Designing a minibinder against a Lactobacillus histidine phosphatase family protein

The binder covered a target surface built from helices, strands and loops, where hydrophobic side chains lay among acidic and basic ones. All structures here were modeled, and every effect on binding should be read as a prediction rather than a measurement.

Target sequence: MKTIYLVRHGETYMNLYTKMQGWSDTPLTQRGIKGAKELGKELSKIPFDIAITSDLKRAHDTCNIIVKENINSKKLKVIPTPYFREQFYGYLEGLDSEMAWRMAGSPHGYQHSKDMFTNEKIDTIRNWCKDADPFKQAEDANEYWQRLNKGFKLISELKNVKNVLLVTHGFTIRSIVNKFAPEIDVHKDPRNSSFTRIELTTPQNIHVLDYDNQII

Starting binder, 90 residues: MSYGILDREGKIPSEKEVIENAKEAFKESGRPFTDKDEKFIRKLYRKVKKAKKKKEKEKYADRYLHLMMEVNVLNTSNEELEELVEKFEK

Initially, binder helix 3 and the following loop supplied most contacts, with others from the N-terminal loop and helix 4. Each candidate was made from, and compared with, the best design so far, called the parent. Substitutions always refer to the binder.

1. Asn75 to Lys improved predicted binding, and this candidate became the parent. In the loop after helix 3, asparagine had hydrogen-bonded to target Asp49 and Asn160. Lysine packed against Asn160 and formed a salt bridge with Asp49, so pairing opposite charges probably supplied the gain.

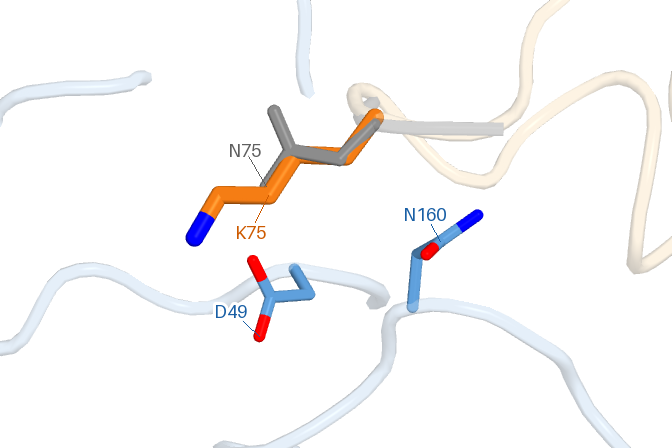
Asn75 to Lys beside target Asp49 and Asn160, with the old side chain gray, the new one orange and target residues blue. Only one of the repeated predictions is pictured each time, with dashes for its possible hydrogen bonds; a bond that most other predictions lack is treated as absent in the text.

2. Glu9 to Val was strongly disfavored by the calculation. The glutamate, in the N-terminal loop, had formed a salt bridge with target Arg85, which valine cannot do. No reliable bound arrangement emerged, suggesting that this charge pair helped anchor the loop.

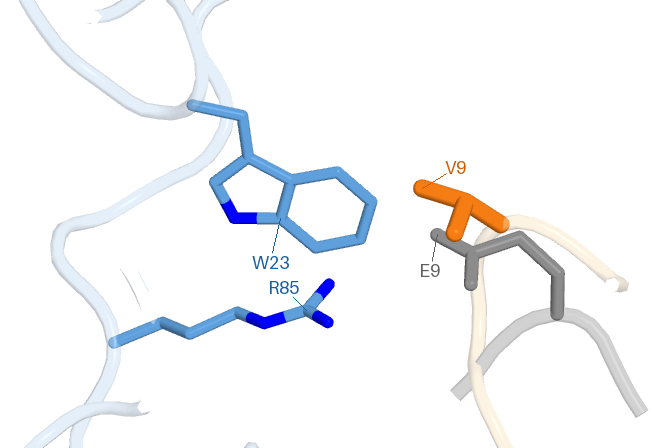
Glu9 to Val, with target Trp23 and Arg85.

3. Leu74 to Ile was predicted to stabilize the complex and was kept. Leucine had rested against the target's Asn72 and Lys75. Isoleucine retained both, added packing on target Asp49 and Leu76, and restored a backbone hydrogen bond to Asp49 seen in the starting design. Branching nearer the backbone may have seated this loop better.

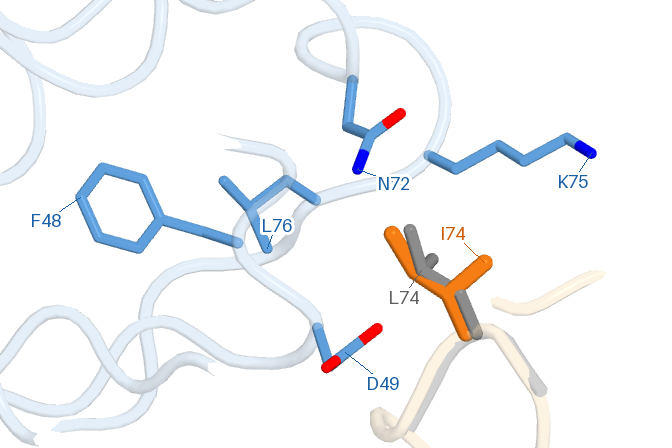
Leu74 to Ile among target Phe48, Asp49, Asn72, Lys75 and Leu76.

4. With Val73 to Gln, predicted binding was sharply reduced. This loop valine had nestled against target Ile50, Leu158 and Val161, whereas the candidate could not be placed with confidence. A longer, polar side chain was probably a poor match for that hydrophobic cluster.

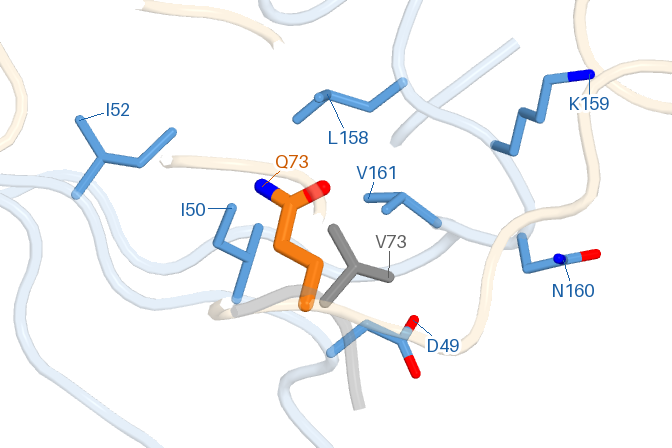
Val73 to Gln, overlaid on the parent's pose, near target Ile50, Leu158 and Val161.

5. Asn72 to Glu together with Glu83 to Trp was predicted to destabilize the complex greatly. Binder Asn72, in helix 3, had packed against target Lys77 and Ile79, while Glu83, in helix 4, only grazed target Lys159. The candidate's placement was uncertain, and neither substitution could be blamed alone.

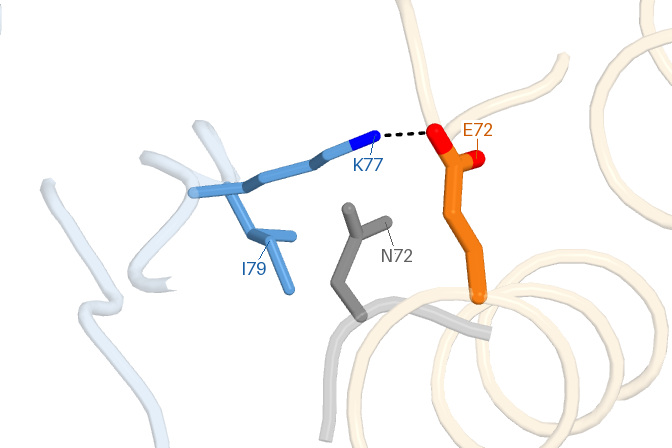
Asn72 to Glu, with target Lys77 and Ile79.

6. The calculation disfavored Lys75 to Thr. Threonine hydrogen-bonded to the backbone of target Asn160 but gave up the salt bridge to Asp49, and new packing of binder Arg8 on target Arg85 did not compensate. Lysine had now outperformed two neutral polar residues, supporting a role for its charge.

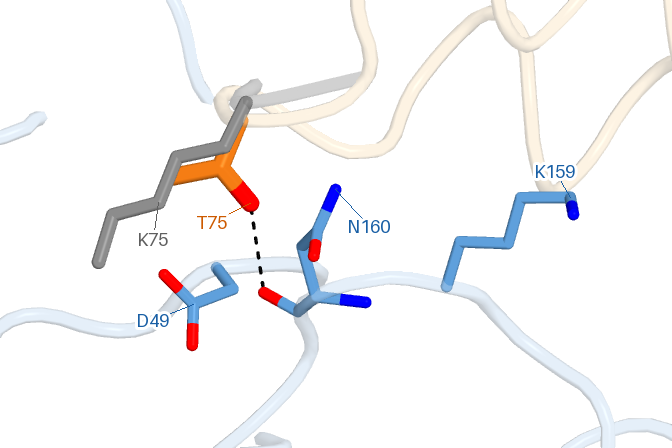
Lys75 to Thr near target Asp49, Lys159 and Asn160.

7. Glu70 to Arg reduced predicted binding severely. From helix 3, glutamate had packed against target Leu158 and Lys159 and hydrogen-bonded to the Lys159 backbone. Arginine yielded no dependable model of the complex, plausibly because it brought a bulky positive group beside that lysine.

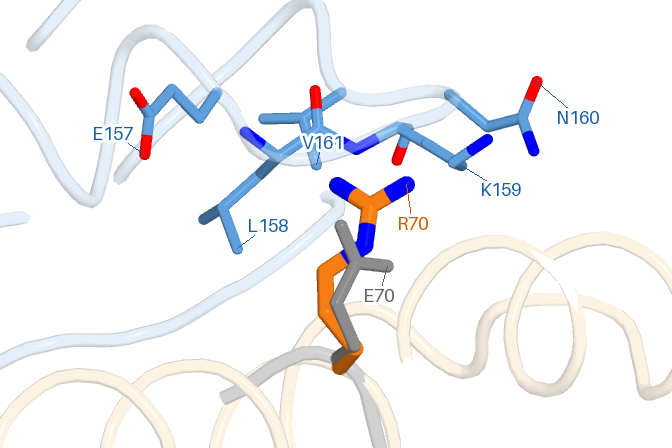
Glu70 to Arg, overlaid on the parent's pose, beside target Glu157, Leu158 and Lys159.

8. For Glu70 to Ala, predicted binding was reduced. Alanine lost the contacts with target Lys159 and only brushed Leu158. Elsewhere, binder Arg8 and Met69 gained packing, while binder Asn72 left target Lys77. Since alanine introduces no repulsion, glutamate's own reach and hydrogen bond apparently mattered.

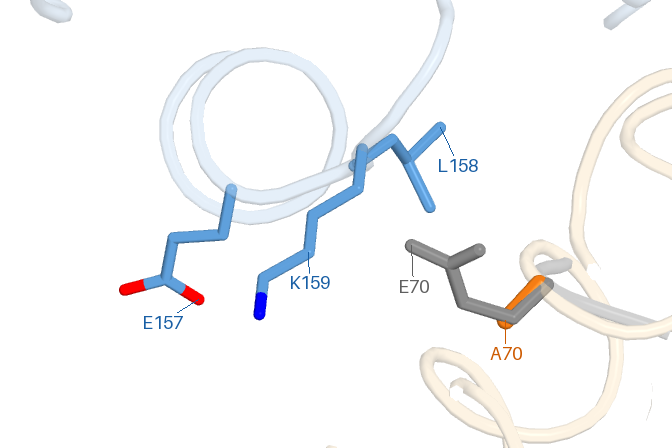
Glu70 to Ala, with target Glu157, Leu158 and Lys159.

9. His66 to Leu together with Glu80 to Asp was favored by the calculation, and both passed into the parent. In helix 3, leucine kept histidine's contacts with target Leu154 and Glu157 and added Leu158, while nearby binder Met69 gained Leu154, Ile155 and Leu158. In helix 4, aspartate preserved the hydrogen bond to target Asn160 and added packing on Lys159. Closer hydrophobic packing was a plausible cause, but the two contributions were not separated.

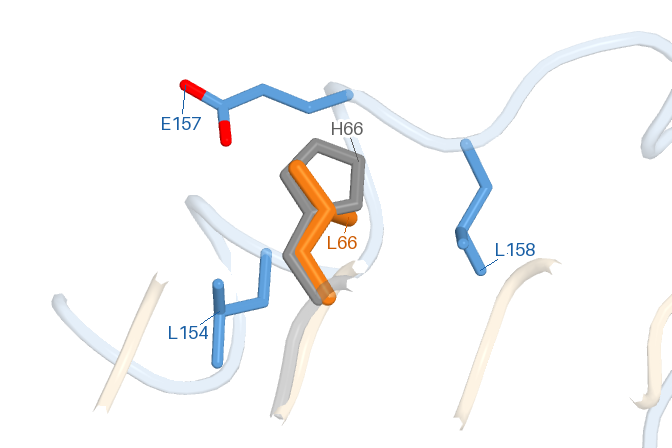
His66 to Leu against target Leu154, Glu157 and Leu158.

10. Tyr45 to Trp improved predicted binding and was carried forward. Neither side chain at this helix 2 position made steady contact with the target. Elsewhere, binder Ser2 gained a hydrogen bond to target Asp55, and Tyr3 a backbone hydrogen bond to target Pro80; binder Asp62 and Leu66 lost target Tyr83 and Leu154, respectively. The larger ring may have adjusted the binder's own packing, though the contacts offered no direct explanation.

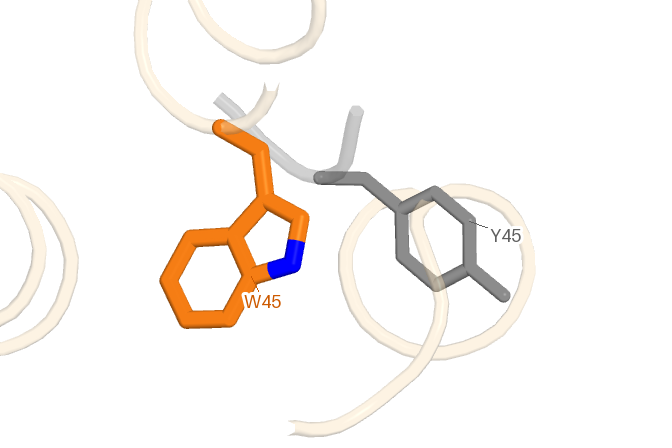
Tyr45 to Trp, with no target residue close enough to be drawn.

11. Leu65 to Met combined with Asn72 to Asp was heavily disfavored by the calculation. Both lay in helix 3, where leucine had packed on target Tyr83 and Leu154, and asparagine on target Ile79. The candidate found no convincing placement. As in candidate 5, an acid at binder position 72 accompanied a large predicted loss, but again it was not tested alone.

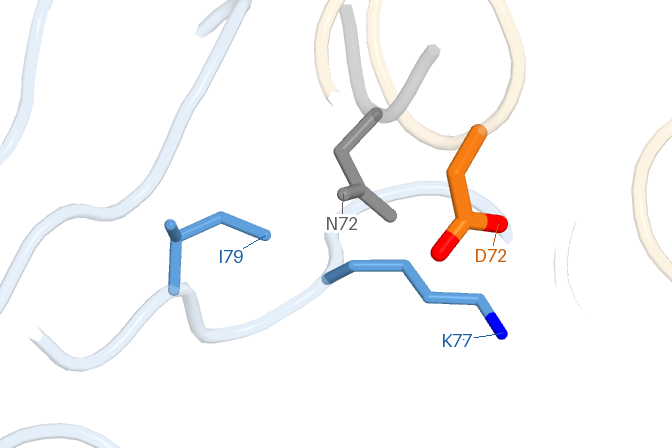
Asn72 to Asp, with target Lys77 and Ile79.

12. Arg8 to Ala was predicted to destabilize the complex. In the parent, this loop arginine had packed on target Trp23, hydrogen-bonded to the Gln137 backbone and formed a salt bridge with Glu143. Alanine made no lasting contact, and binder Leu6 also lost target Trp23, Pro82 and Tyr83. The long, charged side chain probably helped hold the surrounding loop in place.

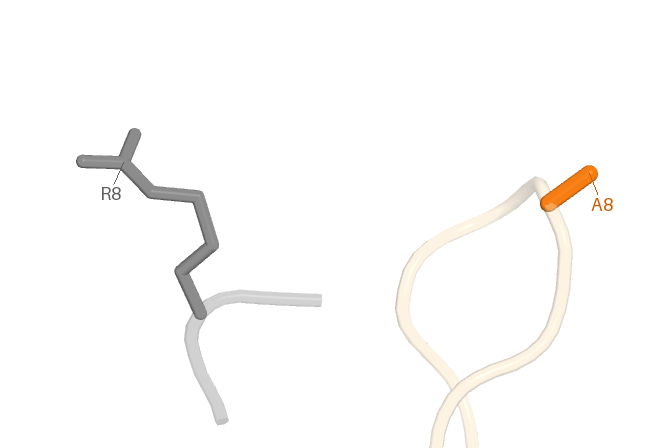
Arg8 to Ala, with the parent laid onto the new pose and no target residue close enough to be drawn.

13. When Ile5 to Ala was paired with Glu70 to Ala, predicted binding was greatly reduced. Position 5 lost its backbone hydrogen bond to target Tyr83, position 70 again lost target Lys159, and binder Leu6 lost target Trp23, Pro82 and Tyr83. Regained contacts at binder Asp62 and Leu66 did not offset this. The drop exceeded that in candidate 8, hinting that Ile5 supported the loop, although the parents differed.

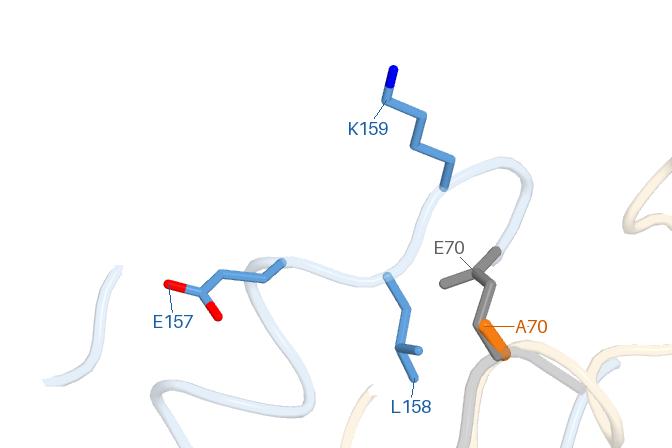
Glu70 to Ala beside target Glu157, Leu158 and Lys159.

14. The calculation strongly disfavored Leu6 to Val. Leucine had reached from the N-terminal loop to target Trp23, Pro82, Tyr83 and Arg147. Valine retained only Pro82, and binder Asp7 lost its salt bridge to target Lys150. Hydrophobic character evidently was not enough without leucine's length.

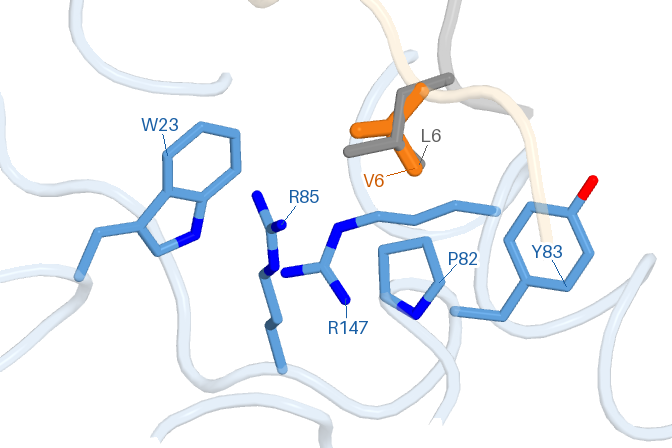
Leu6 to Val among target Trp23, Pro82, Tyr83, Arg85 and Arg147.

15. Glu70 to Arg, made on the current parent, was predicted to destabilize the complex substantially. Arginine hydrogen-bonded to the backbone of target Glu157 instead of Lys159, lost Leu158 and sat close to the like charge of Lys159. Despite some gains elsewhere, binder Asp7 lost target Lys150 and Leu66 lost Leu158. This geometry supported the repulsion proposed for candidate 7.

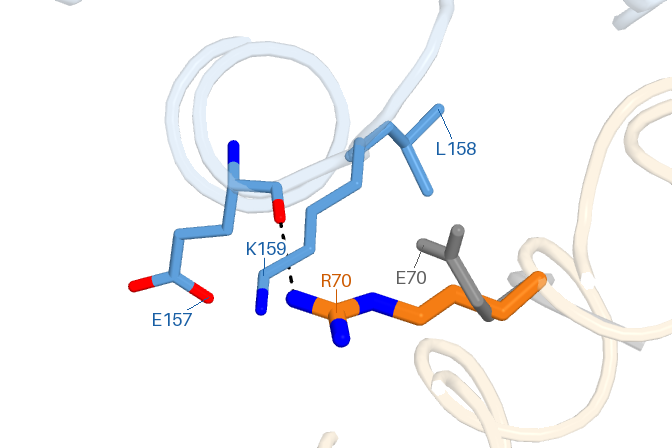
Glu70 to Arg, with target Glu157, Leu158 and Lys159.

The best design was candidate 10, carrying Tyr45 to Trp, His66 to Leu, Leu74 to Ile, Asn75 to Lys and Glu80 to Asp. Its predicted binding was much improved over the start, and its interface was modeled with confidence.

Final sequence: MSYGILDREGKIPSEKEVIENAKEAFKESGRPFTDKDEKFIRKLWRKVKKAKKKKEKEKYADRYLLLMMEVNVIKTSNEDLEELVEKFEK

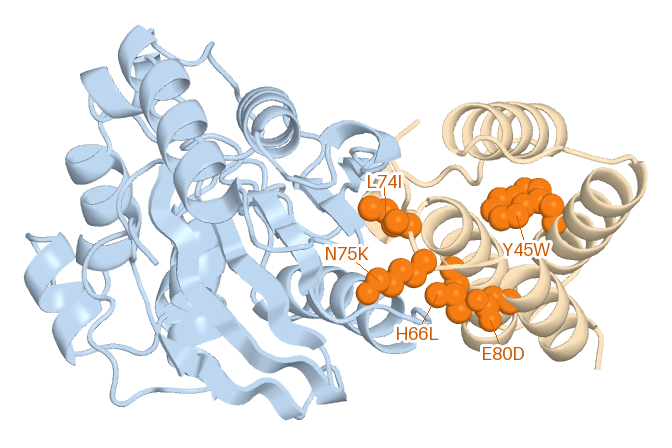
The final complex, with the target pale blue, the binder pale orange and side chains that differ from the start as orange spheres.

Overall, the predictions favored hydrophobic packing bordered by complementary charges. Binder Val73 suited the target's Ile50, Leu158 and Val161, Ile74 fitted beside target Leu76, and Leu6 reached target Trp23 and Tyr83. Binder Leu65, Leu66 and Met69 covered the region around target Leu154 and Leu158, though none was varied alone. Away from the interface, tryptophan was preferred to tyrosine at binder position 45.

Among charged residues, the predictions favored binder Lys75 facing target Asp49, Arg8 facing Glu143, Glu9 facing Arg85, and Glu70 beside Lys159, which also paired with binder Asp80 and Glu83. They argued against polar glutamine at binder position 73, shortening Leu6, removing the charges at 8, 9, 70 or 75, and placing arginine at 70. Acids at binder position 72 remained suspect, on the evidence of paired substitutions only.